The target was a bacterial Roadblock/LAMTOR2 domain-containing protein.

Target sequence: MQKNDLSPQQQIQQFMDEIIELGHYETAYLFSDEGLPLAHSFTKEVVSEDRLVEMSVLFQEIRNMADVMGGISQIRELIVEGNNKRRIIFRFFSAFDQQVILALIIPPKKSYRGFTNKLIRLIQKISK

Starting minibinder sequence: MRRSVLEFAKAVARLVARFLNAEIERMSSDGAVVEAKVKDGSTISVEVYVDDDDGSADIYIYIR

Every structure and binding outcome described here was predicted by computation, and none was measured.

The first candidate changed the binder by F8V, V48I, G55Q and A57H, and predicted affinity decreased. In the first helix, the smaller V8 no longer reached target I62, and L15 lost its packing against the target. On the fourth strand, Q55 gave up the backbone hydrogen bonds to target S73, although H57 preserved alanine's contacts. The starting design remained the running best.

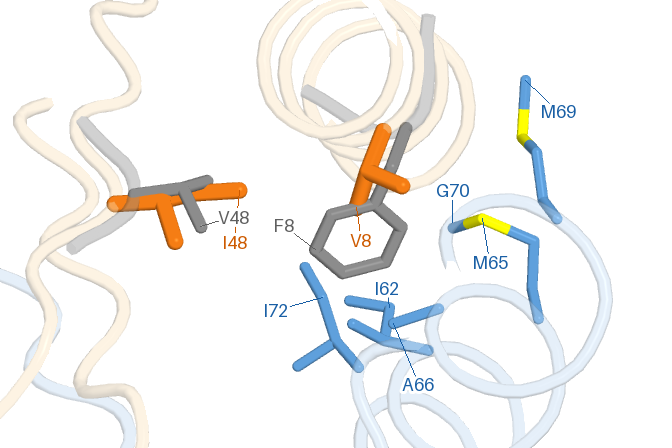
Binder changes F8V and V48I, with old side chains in gray, new ones in orange and target residues, including I62, M65 and I72, in blue. Only one of the repeated predictions is pictured each time, with dashes for its possible hydrogen bonds; the text counts only contacts that most of the models share.

With F8W and I63Y, computed binding went down sharply. W8 touched more of the target, adding M69, I75 and a hydrogen bond to the I62 backbone, while Y63 kept its backbone pairing. Binder Y60 lost its hydrogen bond to target E77, but the contacts did not readily explain so large a drop.

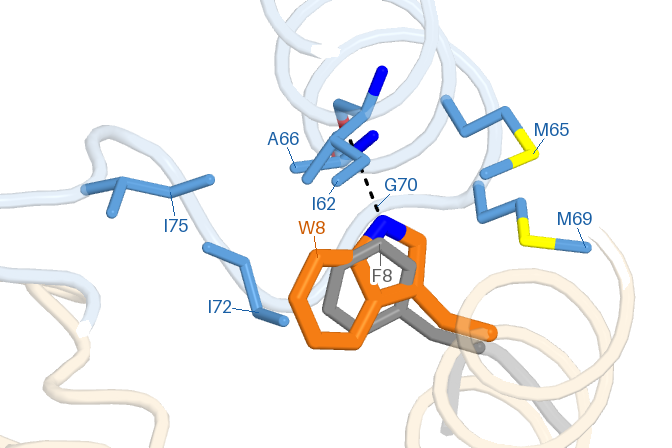
F8W among target I62, M65, M69, I72 and I75.

A candidate combining V50L, D54G, I63R and R64E came out far behind in the prediction. It could not be placed reliably on the target. Previously, V50 had rested against target I72, D54 had hydrogen-bonded to target S73 and I63 had paired with target E81 and N83, so both ends of the fourth strand may have been disturbed.

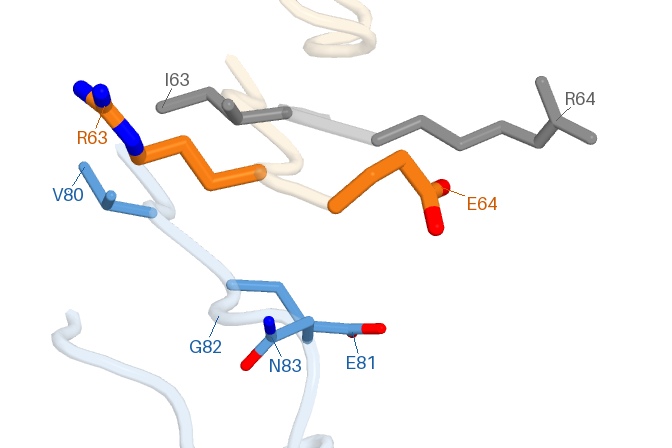
I63R and R64E near target V80 through N83.

Predicted binding was weaker with S56Q and I63R. R63 retained the backbone bonds to target E81 and N83, but Q56 lost contact with target R76. Binder A57 also parted from target I72, and D58 and Y60 from target E77, suggesting a looser fit along the strand.

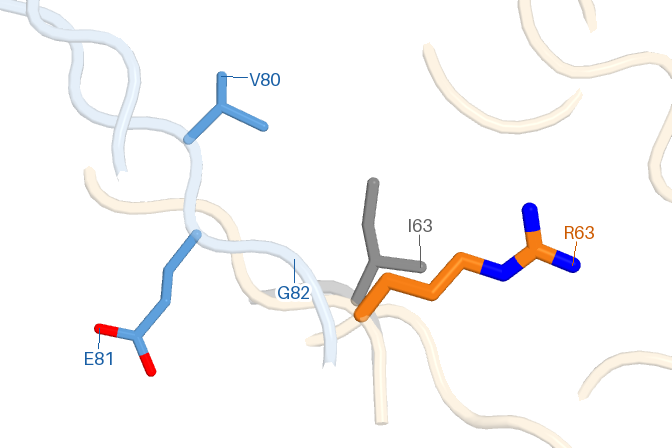
I63R beside target V80, E81 and G82.

The candidate carrying F8I and I63Q was predicted to bind more weakly. Q63 paired as before, whereas I8 gained target M69 but lost I62 and I72. Despite new contacts elsewhere on the helix, binder L15 and F19 also lost packing. As with valine, a branched side chain at position 8 seemed to lack the ring's reach.

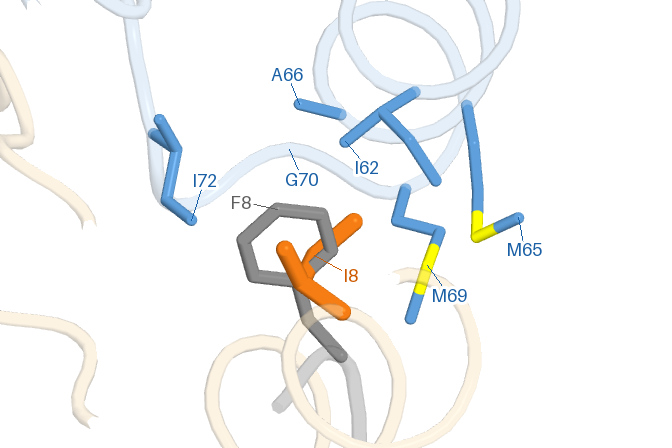
F8I with target I62, M65, A66, M69 and I72.

L6V and Y60L left predicted affinity about the same. Position 6 made no lasting contact with the target in either form. L60 gave up tyrosine's hydrogen bond to target E77 and only grazed target I79, which suggested that those interactions were dispensable.

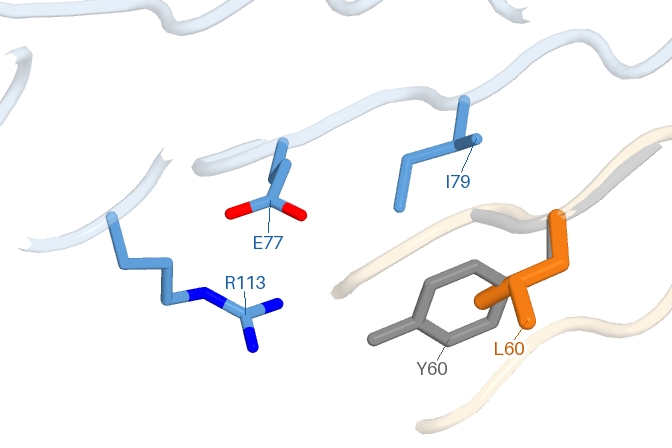
Y60L near target E77, I79 and R113.

With G55N and I63L, predicted affinity increased. Both positions kept their backbone bonds, while N55 added a hydrogen bond to the backbone of target G71 and L63 settled against target V80. Leucine branches farther from the backbone than isoleucine and may have reached this nonpolar spot more easily, although neither change was tested alone. Both were carried forward in the new running best.

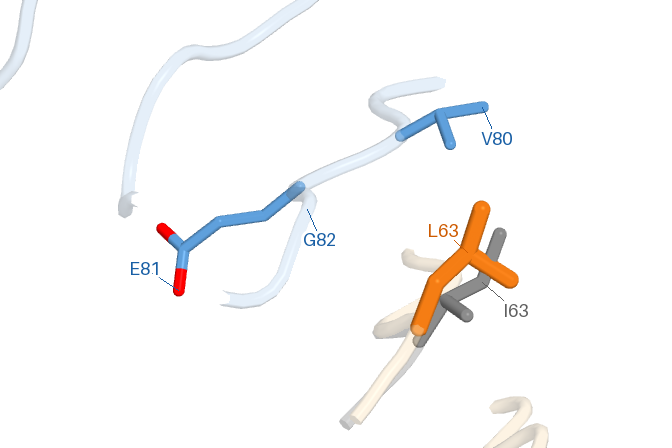
I63L beside target V80, E81 and G82.

Adding S4R, A11V, L15R and S56D made computed binding go up. R15 formed a salt bridge with target E61 while still lying against target L58 and M65, a role suited to arginine's charged tip and long nonpolar stem. R4 reached the backbone of target M69 with a hydrogen bond, where serine had only brushed the surface. However, V11 made lighter contact than alanine, D56 lost a hydrogen bond to target R76, and N55 lost its bond to target G71. All four changes entered the running best, their separate contributions unresolved.

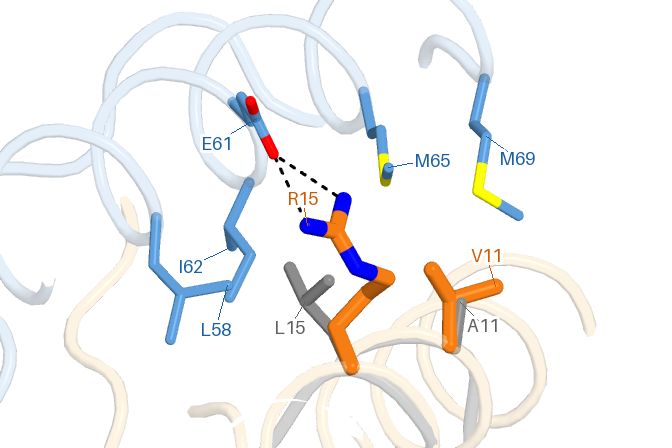
L15R and A11V with target L58, E61, M65 and M69.

V12Y together with I59V made predicted binding much weaker. Y12 extended beyond target I62 to I75 and L78, against which V59 still packed as isoleucine had. The large ring may have crowded this nonpolar patch, or the shorter valine filled it less well; the contacts did not settle which.

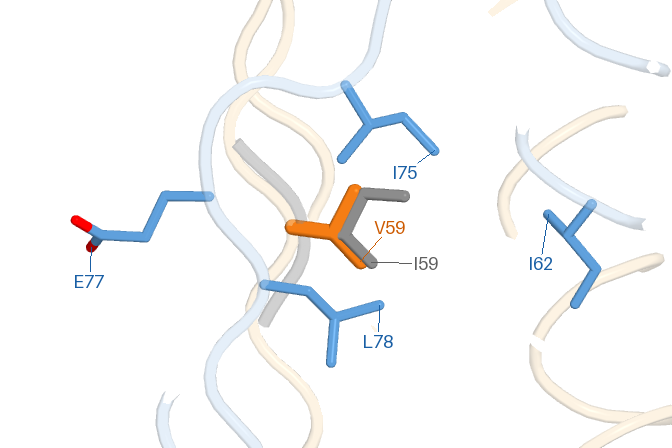
I59V with target I62, I75, E77 and L78.

Predicted affinity decreased greatly with F19I and I59L. I19 held target E54 and L58 but lost the ring's contacts with R51 and M55. L59 lost target I75 and the backbone bond to target E77, and neighboring strand residues shed packing too. Both replacements were hydrophobic, so shape appeared to matter at one or both sites.

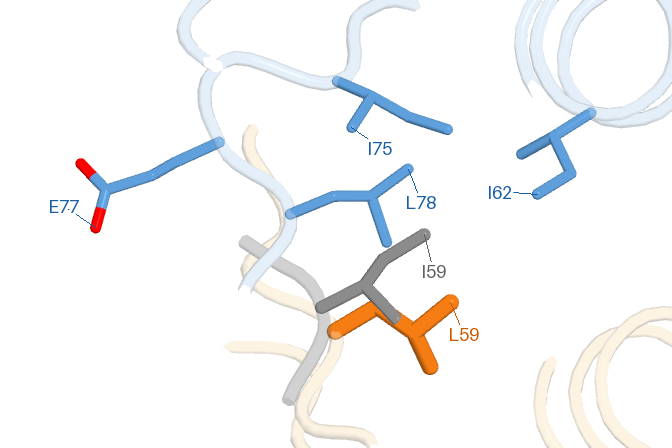
I59L with target I62, I75, E77 and L78.

The pair A57Q and L63F came out far behind the running best in the prediction. Q57 kept alanine's contacts, but nearby binder V50 lost target I72, and D54 and N55 lost backbone bonds to target S73. F63 lacked leucine's contact with target V80. Larger side chains may have fitted poorly at either site.

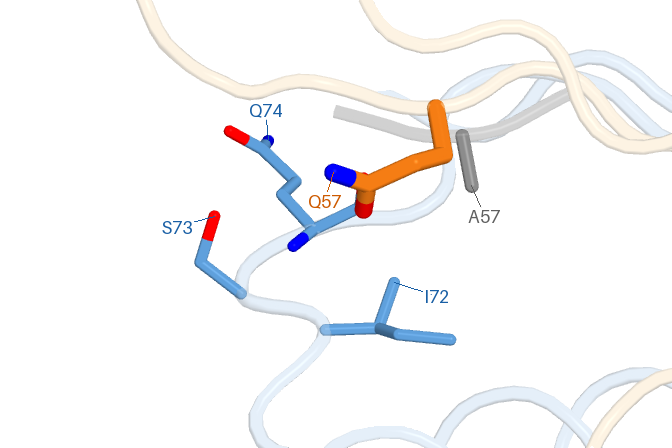
A57Q beside target I72, S73 and Q74.

For F19D and I59S, computed binding went down steeply. No dependable binding arrangement emerged. F19 had covered target R51, E54, M55 and L58, and I59 had sat against target I75 and L78. Small polar replacements probably removed hydrophobic support from both helix and strand.

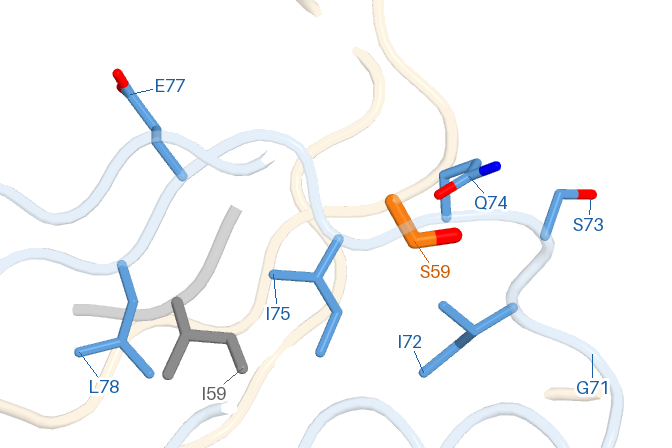
I59S, with the variant laid onto the earlier design's pose, near target I72, I75 and L78.

A candidate with R4Q, F19R, N55E and A57Q was predicted to bind far more weakly. Its position on the target was too uncertain to assign contacts. The changes replaced the F19 ring and residues that had hydrogen-bonded to target M69, S73, Q74 and R76, and no single cause could be identified.

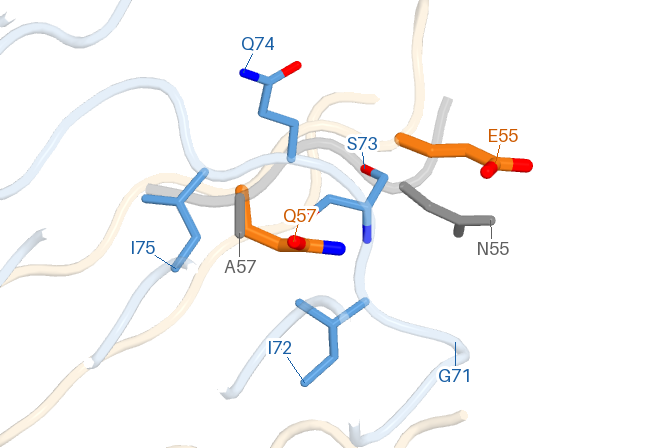
A57Q and N55E near target G71 through I75.

With F8Y and Y60L, predicted binding was stronger. Y8 kept the ring's packing against target I62, M65, A66, M69 and I72, exchanged I75 for G70, and added a hydrogen bond to the target I62 backbone. L60 only skimmed target I79. Since Y60L had made little difference alongside L6V, tyrosine was the likelier contributor. Tryptophan had bonded to the same backbone in a candidate that fell far behind, so ring size may also have mattered. Both changes joined the running best.

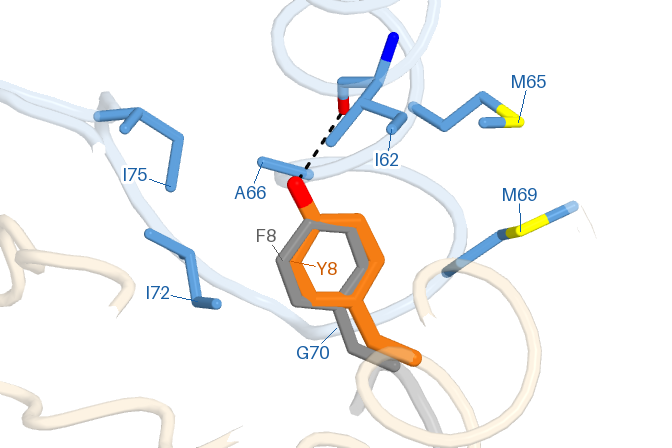
F8Y among target I62, M65, A66, M69, G70 and I72.

Computed binding was essentially unchanged by V11T and D54T, which were not kept. Threonine, similar in shape to valine, preserved the packing of position 11 against target M65 and M69. T54 lost the backbone hydrogen bond to target S73, and binder D51 its salt bridge to target R76, at no evident net cost.

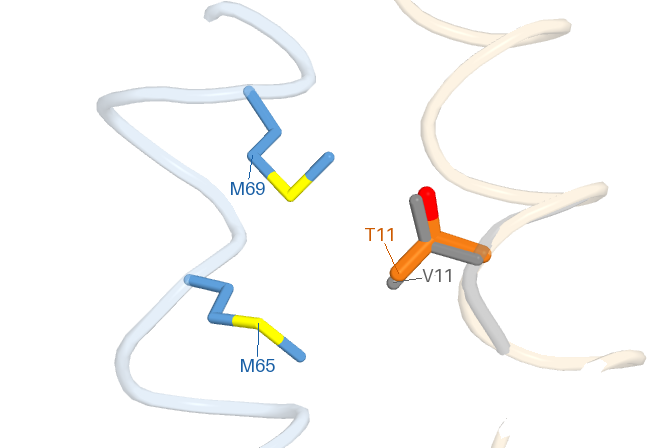
V11T beside target M65 and M69.

A13V and A57G came out about level in the prediction, leaving the running best as it was. Neither residue at position 13 engaged the target consistently. G57 lost alanine's contact with target I72 but kept the backbone bonds to target Q74 and R76, suggesting that the methyl group was not essential.

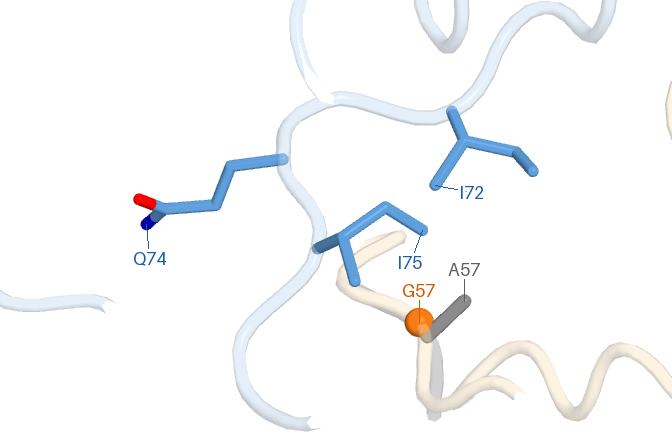
A57G beside target I72, Q74 and I75.

With I59E and L63E, predicted affinity decreased sharply. The binder adopted a different pose, in which neither glutamate held a stable contact with the target. The packing against target I75, L78 and V80 disappeared, along with both residues' backbone pairing. Burying negative charges on this nonpolar surface, near target E77 and E81, was probably unfavorable.

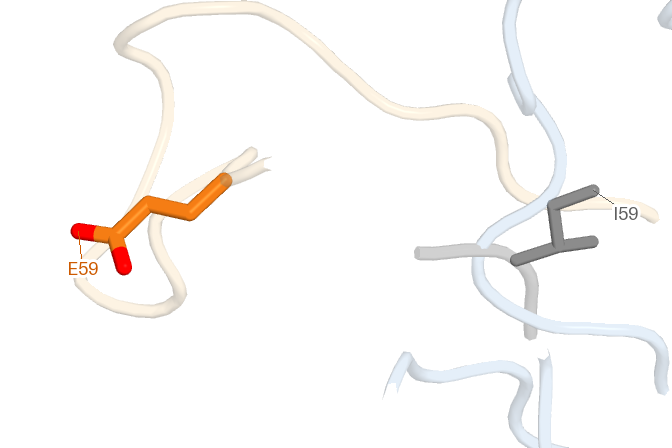
I59E, with the old binder laid onto the new pose and no target residue close enough to be drawn.

The best design overall carried S4R, F8Y, A11V, L15R, G55N, S56D, Y60L and I63L. It was predicted to bind far more tightly than the starting design, with a confidently modelled interface.

Final sequence: MRRRVLEYAKVVARRVARFLNAEIERMSSDGAVVEAKVKDGSTISVEVYVDDDDNDADILIYLR

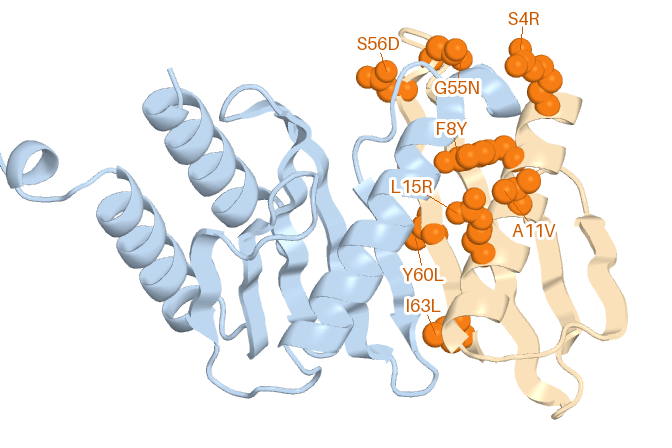
The final complex, with the target in pale blue, the binder in pale orange and side chains that differ from the start as orange spheres.

The predictions favored a binder that paired one strand with the target backbone from S73 to N83 and laid a helix over the adjoining, largely hydrophobic surface. On the binder helix, they favored tyrosine at position 8 to combine packing with a hydrogen bond, a compact valine at 12, and phenylalanine at 19 against target M55 and L58. Arginines at 4 and 15, introduced with other changes, reached the target backbone near V68 and the charge of target E61, respectively.

On the binder strand, the preferred pattern was asparagine at 55, a small residue at 57, isoleucine at 59 against target I75 and L78, and leucine at 63 against target V80. Binder I61 also packed and paired there but was never varied, while positions 6, 11, 13 and 60 tolerated substitution. Although changes were always made in groups, the predictions argued against valine, isoleucine or tryptophan at 8, added bulk at 12 or 57, replacement of F19 or I59, and aromatic, polar or charged side chains at 63.